The target is a bacterial ATP-binding protein.

Target sequence: MQQGESLTLEFKSDAKCLPDCDLIAAVVSLANTNGGSLILGVEGSGEVTGLHRKHQSMQGLSAFIANKTTPPVFVEVIGHQLDDCTIAQIIVQKSRQLISTSEDLLQHRRFVVA

Starting nanobody, numbered sequentially along the chain: QVQLVESGGGLVQAGASLRLSCAASGSISDYGFYIMGWYRQAPGKQRELVAAISSSGSSTNYADSVKGRFTISRDRAKNMVYLQMNSLKPEDTAVYYCNFWWIIPRGSESSWGQGTQVTVSS

Predicted complex (target, then binder):
């Protein structure tokens, strides 16, 4: 989705606590393309459903992302307090290096050995 | 930027209905995601949310005090947002403001209308 000429927005639901692998995959996709913002707590339809309790720390989200990407991706995370819930804006800059997940690296190694 | 103009306020008796309109001008179609809403402020009180609607129209939110009485809706083709207010009570007396909220690269911004007065006499 585009937000004006210069901002890509990607939505991910967090109503059932977005799985770690899906969160990291979305960040890696933005980093390996044109960058943008990953909006956690908004459905693909545009419905605002908010953050799960486990994702209420903006600093925690950024630390988790850095730990699970290779090379580490350092994002800025801004919380938006809407009336009865919070959503997170995860700001992802385009990377000059190809970014992988730690899980993807492990799976590639297993295939090569096998 | 986005400019907002409210209309439809007035003086009515308790139990009456009013419909507020908010006309949004500017390049609204350039925003893939935004929230429009109605807030109100009575004298000496803080501005409070009344109702909000997402740009897709699929997500609405209402203050508990207006649930079942007020309905927010929109006409995307005309860039209009409406607030249908039924069963009005004296405590609904306030200046009603239209709001347009959107995400920018780092954070968010809002535009506000000038407000329209709603007065409900007992």
């Amino acid at each position: 989705m585009q937000q004006g000429e210069s901002l890509t927005l990607e939505f991910k639901s967090d109503a059932k606590c977005l799985p770690d692998c899906d969160l990291i995959a979305a960040v890696v996709s933005l980093a390996n393309t044109n960058g943008g913002s990953l909006i956690l707590g908004v459905e693909g339809s545009g419905e605002v459903t908010g953050l799960h309790r486990k994702h209420q720390s903006m600093q925690g989200l950024s630390a988790f992302i850095a730990n699970k990407t290779t090379p580490p991706v350092f994002v800025e995370v801004i919380g938006h307090q809407l009336d009865d819930c919070t959503i997170a804006q995860i700001i992802v800059q385009k990377s000059r290096q190809l970014i992988s997940t730690s899980e993807d690296l492990l799976q590639h190694r297993r295939f090569v050995v096998a | 930027q986005v400019q907002l103009v409210e209309s439809g306020g007035g003086l009515v008796q308790a139990g009456a209905s009013l419909r507020l309109s908010c006309a949004a001008s500017g390049s609204i179609s350039d925003y893939g995601f935004y929230i429009m809403g109605w807030y109100r402020q009575a004298p000496g009180k803080q501005r409070e949310l009344v109702a909000a609607i997402s740009s897709s129209g699929s997500s609405t939110n209402y203050a508990d005090s207006v649930k079942g009485r007020f309905t927010i809706s929109r006409d995307r083709a005309k860039n209009m947002v409406y607030l249908q207010m039924n069963s009005l009570k004296p405590e609904d007396t306030a200046v009603y403001y239209c709001n347009f909220w959107w995400i920018i690269p780092r954070g968010s911004e809002s535009s506000w209308g000038q407000g329209t007065q709603v007065t409900v006499s007992s």

All structures and effects described here came from comparing predicted complexes, and none was measured.

## Design 1

Ile104Thr/Arg106Leu, both in the binder's CDR3, pushed predicted binding downward. Arg106 had formed a salt bridge with target Glu76 and packed against target Ile91. Leucine, which has no charge to offer, lay against target Leu7 in a shifted pose. Thr104 kept the backbone hydrogen bond to target Gln89, so the lost salt bridge was the likelier cause. The starting nanobody remained the working design.

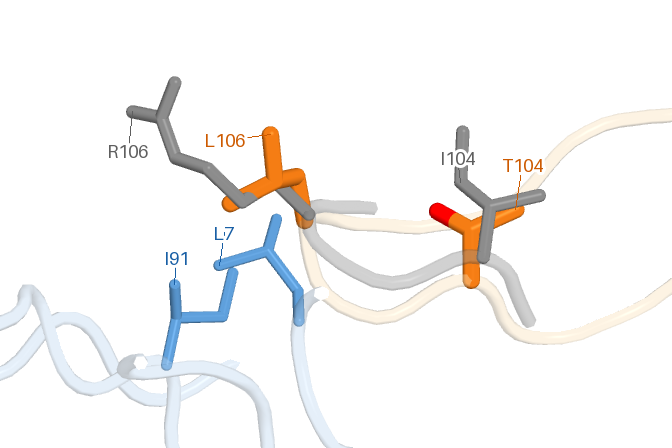
Arg106Leu and Ile104Thr near target Leu7 and Ile91, with the old binder laid onto the new pose (old side chains gray, new ones orange, target residues blue). In every panel, a dashed line is a polar contact in that particular model; the text counts only contacts that most of the models share.

## Design 2

According to the structural model, Ile103Leu/Arg106Leu/Ser108Leu greatly decreased binding. Ile103 had packed on target Ile39 and hydrogen-bonded through its backbone to target Gln3. As the binder shifted, Leu103 lost that bond but reached target Leu9, Ile39 and His80. Leu106 gave up the salt bridge, and position 108 still only grazed target His80. Extra hydrophobic contact apparently could not replace the polar pairings.

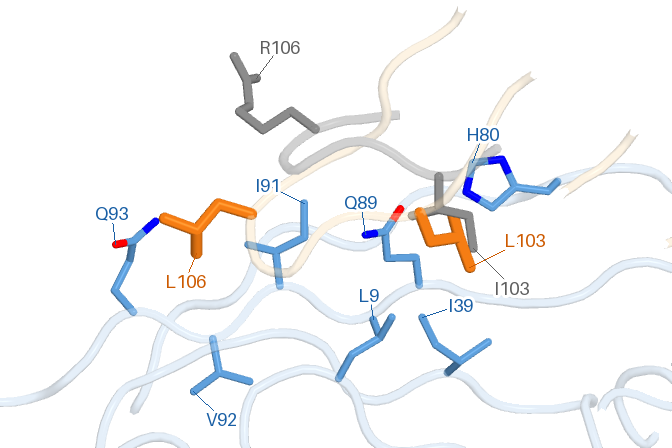
Ile103Leu and Arg106Leu among target Leu9, Ile39, His80 and Ile91.

## Design 3

The predicted effect of Phe33Asp/Asn61Lys/Pro105Phe was strongly detrimental, and no reliable complex emerged. Phe33 in CDR1 had rested on target Phe11, Val42 and Val48, a nonpolar patch where a carboxylate would be costly to bury. Pro105 had packed on target Leu7 and made a backbone hydrogen bond to target Gln89. Either replacement could have done the damage, while Asn61 in CDR2 had made only glancing contact.

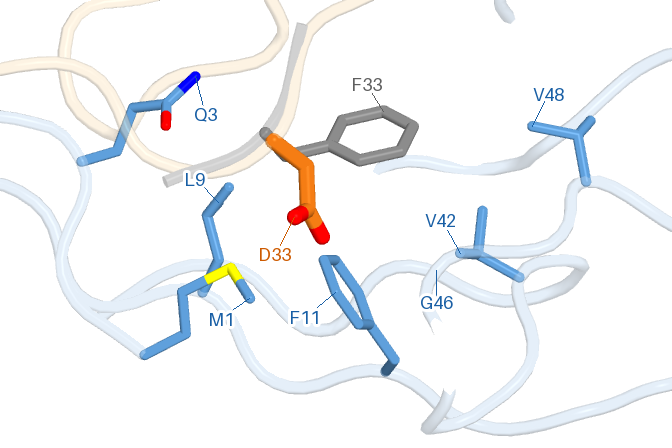
Phe33Asp laid onto the earlier pose, near target Phe11, Val42 and Val48.

## Design 4

Arg106Ser/Gly107Glu drove predicted binding sharply downward, leaving the binder without a dependable placement. Serine could not reproduce the arginine's salt bridge to target Glu76. Gly107 had hydrogen-bonded through its backbone to target Gln89, and glutamate may have crowded that close approach.

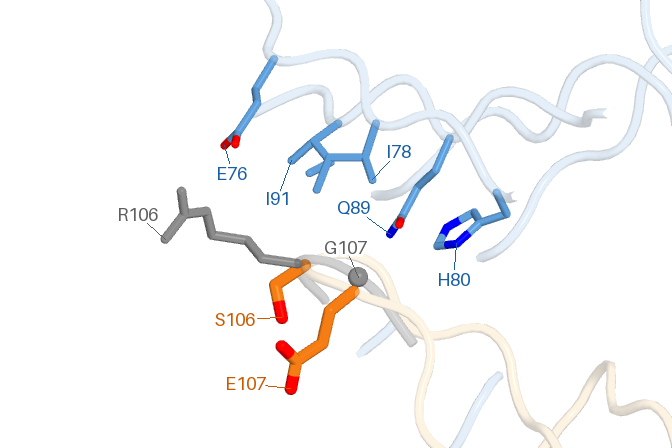
Arg106Ser and Gly107Glu laid onto the earlier pose, near target Glu76, Gln89 and Ile91.

## Design 5

In the model, Ile35Glu/Arg106Lys/Gly107Glu greatly weakened binding and gave no trustworthy pose. Keeping a positive charge at 106 was not enough in this combination. Gly107 was again replaced, and Ile35 in CDR1, which had packed on target Leu82, became an acid poorly suited to that hydrophobic partner.

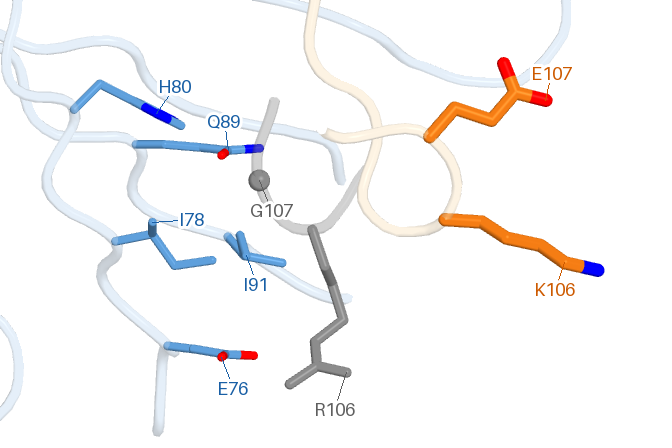
Arg106Lys and Gly107Glu laid onto the earlier pose, beside target Glu76, His80 and Gln89.

## Design 6

The effect of Phe33Pro/Ile104Asp/Ser108Glu on computed binding was highly unfavorable, and the pose was uncertain. Proline removed the aromatic ring from the target's Phe11 patch and could have distorted CDR1. The two new acids in CDR3 may also have disturbed the loop, including the backbone bond from position 104 to target Gln89.

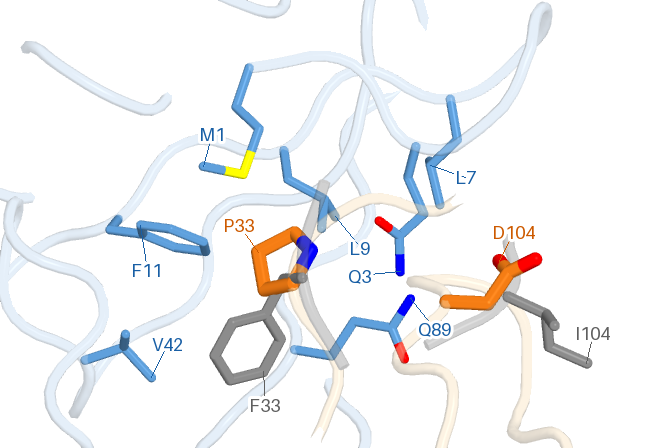
Phe33Pro and Ile104Asp laid onto the earlier pose, near target Leu7, Phe11, Val42 and Gln89.

## Design 7

Phe33Met/Ser56Asp/Gly107Ala sent predicted binding steeply downward, with no credible complex. Methionine kept position 33 hydrophobic but lacked the flat ring. Ser56 in CDR2 had hydrogen-bonded to the backbone of target Ser45, in a loop that also carries the acidic Glu47 and might repel aspartate. Alanine added bulk where Gly107 had met target Gln89. The three effects could not be separated.

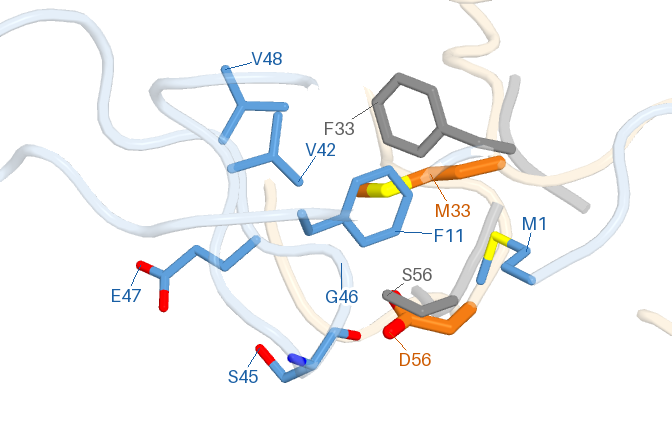
Phe33Met and Ser56Asp laid onto the earlier pose, near target Phe11, Val42, Ser45 and Glu47.

## Design 8

According to the structural model, Ser56Lys/Asn61Lys/Ser108Ala increased binding. Lys56 traded the serine's hydrogen bond for packing against target Phe11, Gly44 and Gly46. Asn61 had only skirted target Asp83 and Asp84, whereas Lys61 formed a salt bridge with Asp84. Ala108 remained peripheral.

Binder Tyr39 and Ser54 also gained hydrogen bonds, to target Asp83 and the Gly46 backbone respectively, although Phe33 lost its packing on target Val48. Long, positive side chains seemed to suit these acidic target loops. This became the working design.

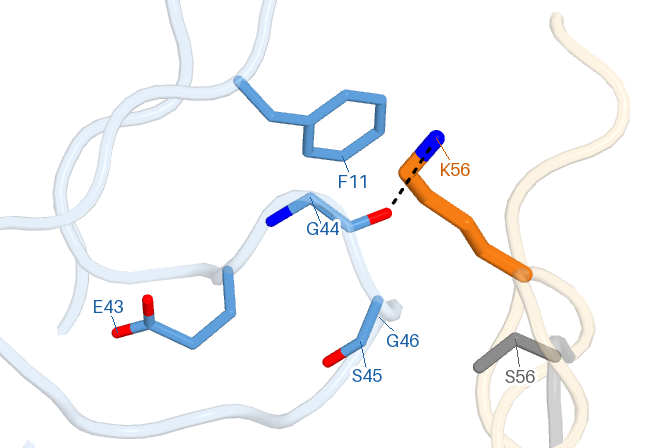
Ser56Lys beside target Phe11, Gly44, Ser45 and Gly46.

## Design 9

The predicted effect of Lys56Ser/Lys61Thr/Arg106Lys was severely detrimental. Ser56 lost the packing on target Phe11, and Thr61 contacted target Asp83 in place of the salt bridge to Asp84. Despite its charge, Lys106 made no bridge to target Glu76, suggesting that arginine's reach and geometry mattered. The pose moved, and the hydrogen bonds from Tyr39 and Ser54 disappeared.

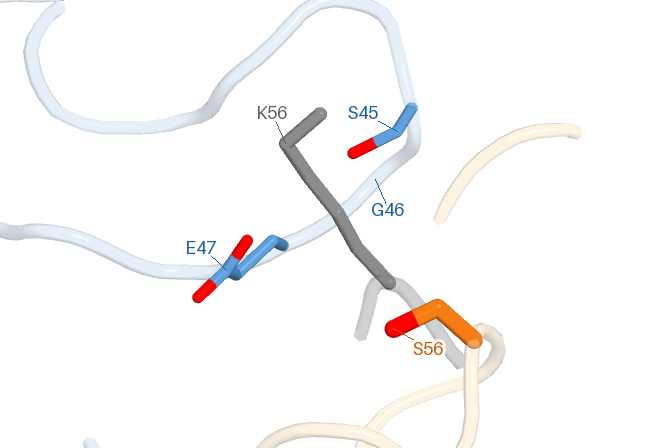
Lys56Ser near target Ser45, Gly46 and Glu47, with the old binder laid onto the new pose.

## Design 10

Phe33Leu/Lys56Asn pushed predicted binding far downward. Leu33 still touched target Phe11 and Val42 but missed Leu9, which Phe33 reached in the working design. Asn56 hydrogen-bonded to the target Ser45 backbone instead of packing on Phe11. The binder shifted and lost the Tyr39 and Ser54 hydrogen bonds, perhaps because two shorter side chains covered this patch less well.

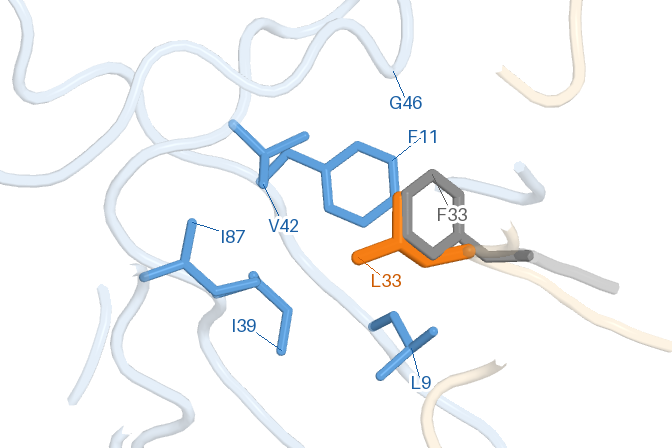
Phe33Leu among target Leu9, Phe11 and Val42.

## Design 11

The model predicted much weaker binding for Ser59Gly/Lys61Asn/Trp101Arg. Trp101 in CDR3 had packed on target His80 and Leu82. Arginine kept His80 and bonded to the target Gln81 backbone, but abandoned Leu82. Gly59 lost the serine's packing on target Gly46 and Glu47, and Asn61 bonded to the target Val48 backbone rather than pairing with Asp84. In the shifted pose, even the unchanged Arg106 lost its salt bridge.

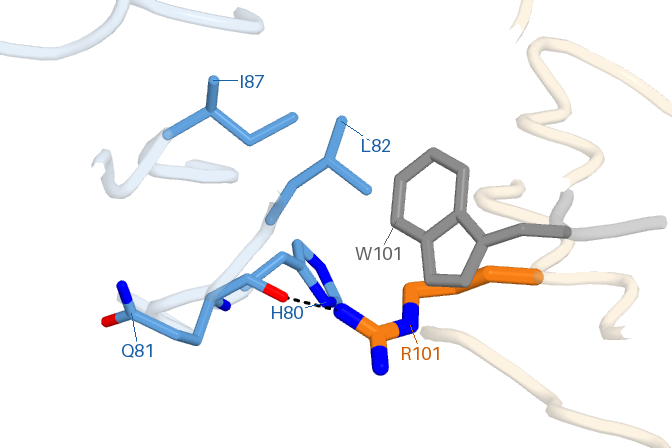
Trp101Arg beside target His80, Gln81 and Leu82.

## Design 12

The effect of Gly57Asp/Ser59Asp on modelled binding was very unfavorable, and no reliable pose was found. In CDR2, Gly57 had grazed target Ser45, and Ser59 had packed on target Gly46 and Glu47. Two carboxylates facing this already acidic loop were probably repelled.

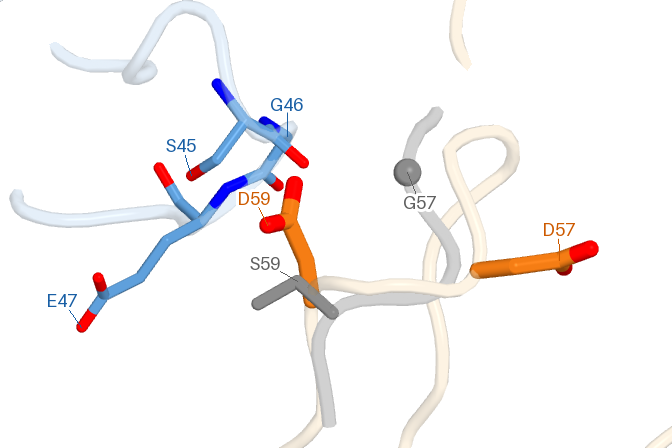
Ser59Asp and Gly57Asp laid onto the earlier pose, near target Ser45, Gly46 and Glu47.

## Design 13

Tyr31Phe/Phe33Ile/Lys61Arg lowered predicted binding drastically and left the placement in doubt. The mutations were chemically mild: position 31, which had packed on target Leu7 and Leu9, lost only a hydroxyl, and position 61 stayed positive. Branched isoleucine may have fitted the target's Phe11 patch poorly, in keeping with the other Phe33 replacements, but it was not tested alone.

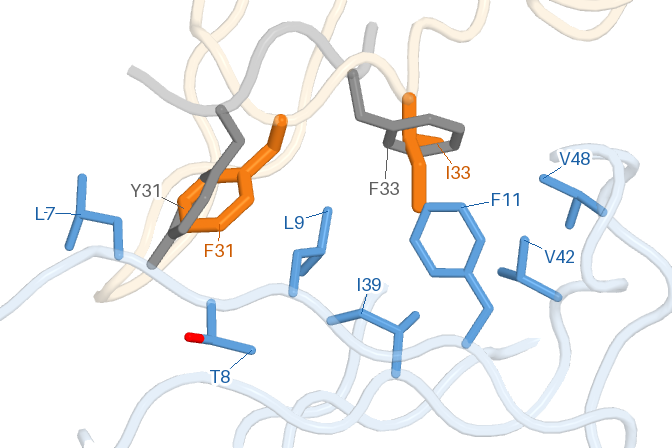
Phe33Ile and Tyr31Phe near target Leu7, Leu9, Phe11 and Val42.

## Design 14

According to the structural model, Tyr31Arg/Gly32Thr strengthened binding. Arg31 gave up the tyrosine's packing and merely brushed target Leu9. Thr32 lightly touched target Leu7 and Leu9, where glycine had held no steady contact. These contacts did not explain the gain. The benefit may have been indirect, since Phe33 regained target Val48 and Ile103 now packed on target Leu9. Both mutations joined the working design.

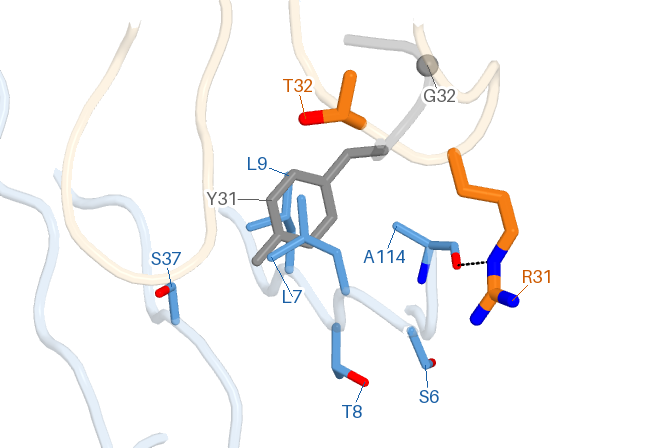
Tyr31Arg and Gly32Thr near target Leu7 and Leu9.

## Design 15

The predicted effect of Ser54Thr/Ala108Thr was markedly detrimental. Thr54 packed on target Val48 but lost the serine's hydrogen bond to the target Gly46 backbone. Thr108 only skimmed target His80 and Gln89. The pose shifted, and framework residues Tyr39 and Leu49 came away from target Asp83. Either branched side chain might have nudged the binder out of place.

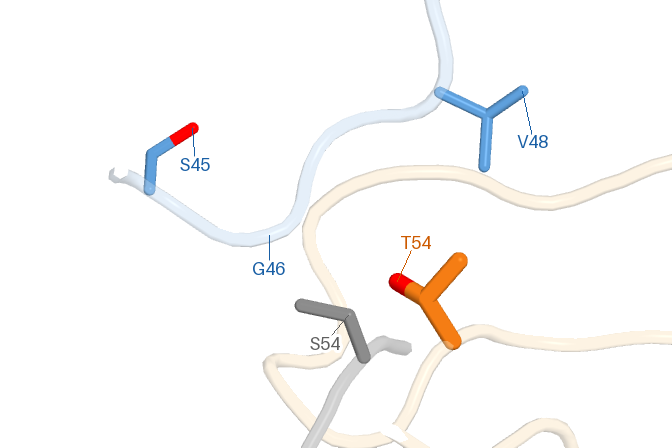
Ser54Thr near target Ser45, Gly46 and Val48.

## Design 16

Lys61Asn/Ala108Thr pulled predicted binding sharply downward. Asn61 rested against target Asp83, and the salt bridge to Asp84 was gone. The binder moved, gaining contacts through Thr32, Phe33 and Lys56 but again losing the framework's hold on target Asp83. The result supported a role for Lys61, although Thr108, shared with the previous design, could also have been responsible.

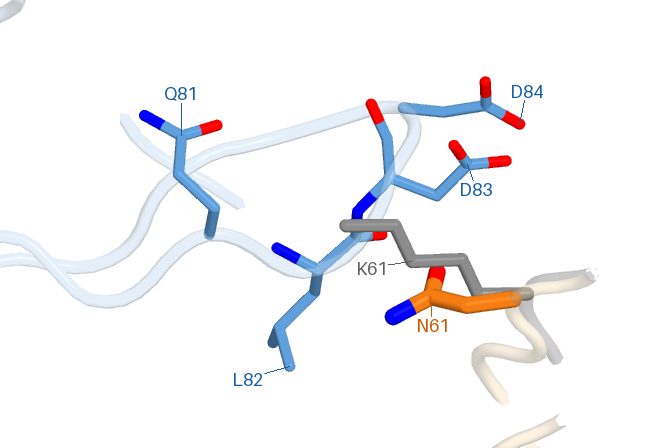
Lys61Asn near target Leu82, Asp83 and Asp84, with the old binder laid onto the new pose.

## Design 17

In the structural model, Ile35Pro/Arg106Phe greatly decreased binding. Phe106 packed on target Gly35, Gly36, Ile91 and Gln93 but could not pair with Glu76. Pro35 packed on target Leu82, which isoleucine only grazed in the working design. The pose shifted and the framework contacts with target Asp83 were lost. Once more, added packing did not appear to compensate for the salt bridge.

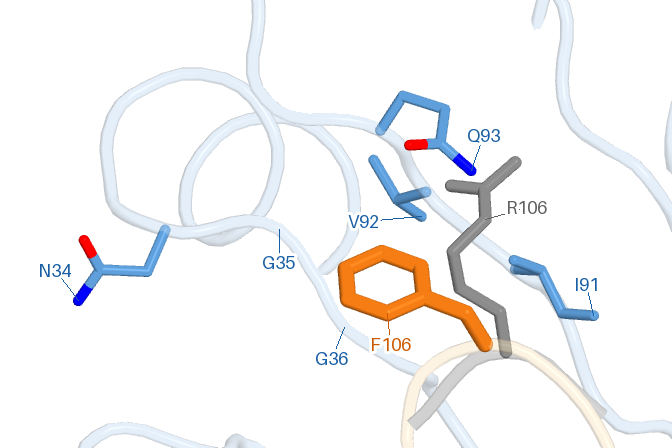
Arg106Phe near target Gly35, Gly36, Ile91 and Gln93, with the old binder laid onto the new pose.

## Design 18

The effect of Ser27Asn/Pro105Asp/Gly107Thr on predicted binding was strongly adverse, with no dependable complex. Ser27 in CDR1 had made no lasting target contact, so the CDR3 mutations were the likelier cause. Aspartate was a poor match for target Leu7, and replacing both proline and glycine probably disturbed the backbone that bonded to target Gln89.

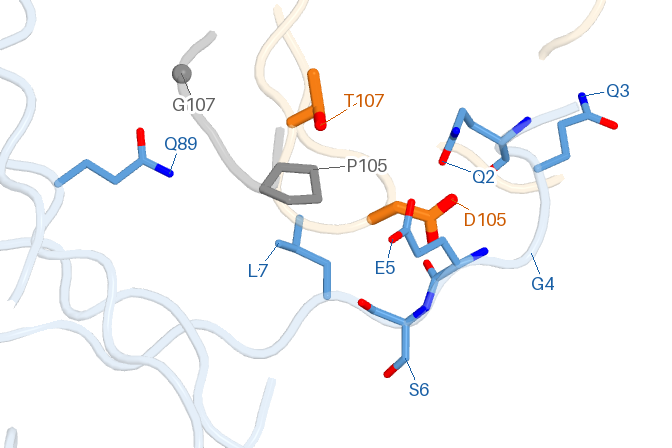
Pro105Asp and Gly107Thr laid onto the earlier pose, near target Leu7 and Gln89.

## What the predictions favor

Design 14 was the best overall, carrying Tyr31Arg/Gly32Thr/Ser56Lys/Asn61Lys/Ser108Ala. Its interface was modelled with confidence, and its predicted binding was far better than that of the starting nanobody.

Final sequence: QVQLVESGGGLVQAGASLRLSCAASGSISDRTFYIMGWYRQAPGKQRELVAAISSKGSSTKYADSVKGRFTISRDRAKNMVYLQMNSLKPEDTAVYYCNFWWIIPRGAESSWGQGTQVTVSS

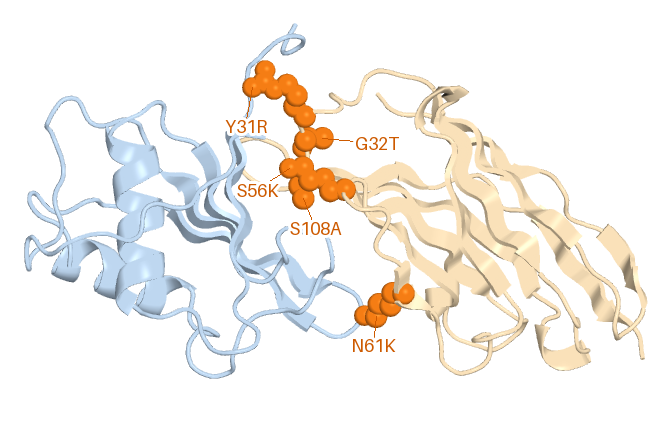
The final complex, with the target pale blue, the binder pale orange and side chains that differ from the start as orange spheres.

Because every design combined mutations, the preferences at single positions remained inferences. The predictions favored large hydrophobic binder residues over the target's nonpolar strands: Phe33 on target Phe11, Val42 and Val48, Trp101 on target His80 and Leu82, and Ile103 on target Leu9. They also favored keeping the CDR3 backbone intact, with Ile104, Pro105 and Gly107 all hydrogen-bonded to target Gln89.

Around this core, the models preferred long basic side chains, with Arg106 paired with target Glu76, Lys61 paired with target Asp84, and Lys56 lying on target Phe11 and Gly46. Small polar residues, Ser54 and Ser59, suited the target's Gly46 loop, while framework Tyr39 and Leu49 held target Asp83. Positions 31 and 32 had room for change.

The predictions argued against adding acids to the binding face, replacing Phe33 even with another hydrophobic residue, enlarging positions 107 or 108, and trading either salt bridge for more packing.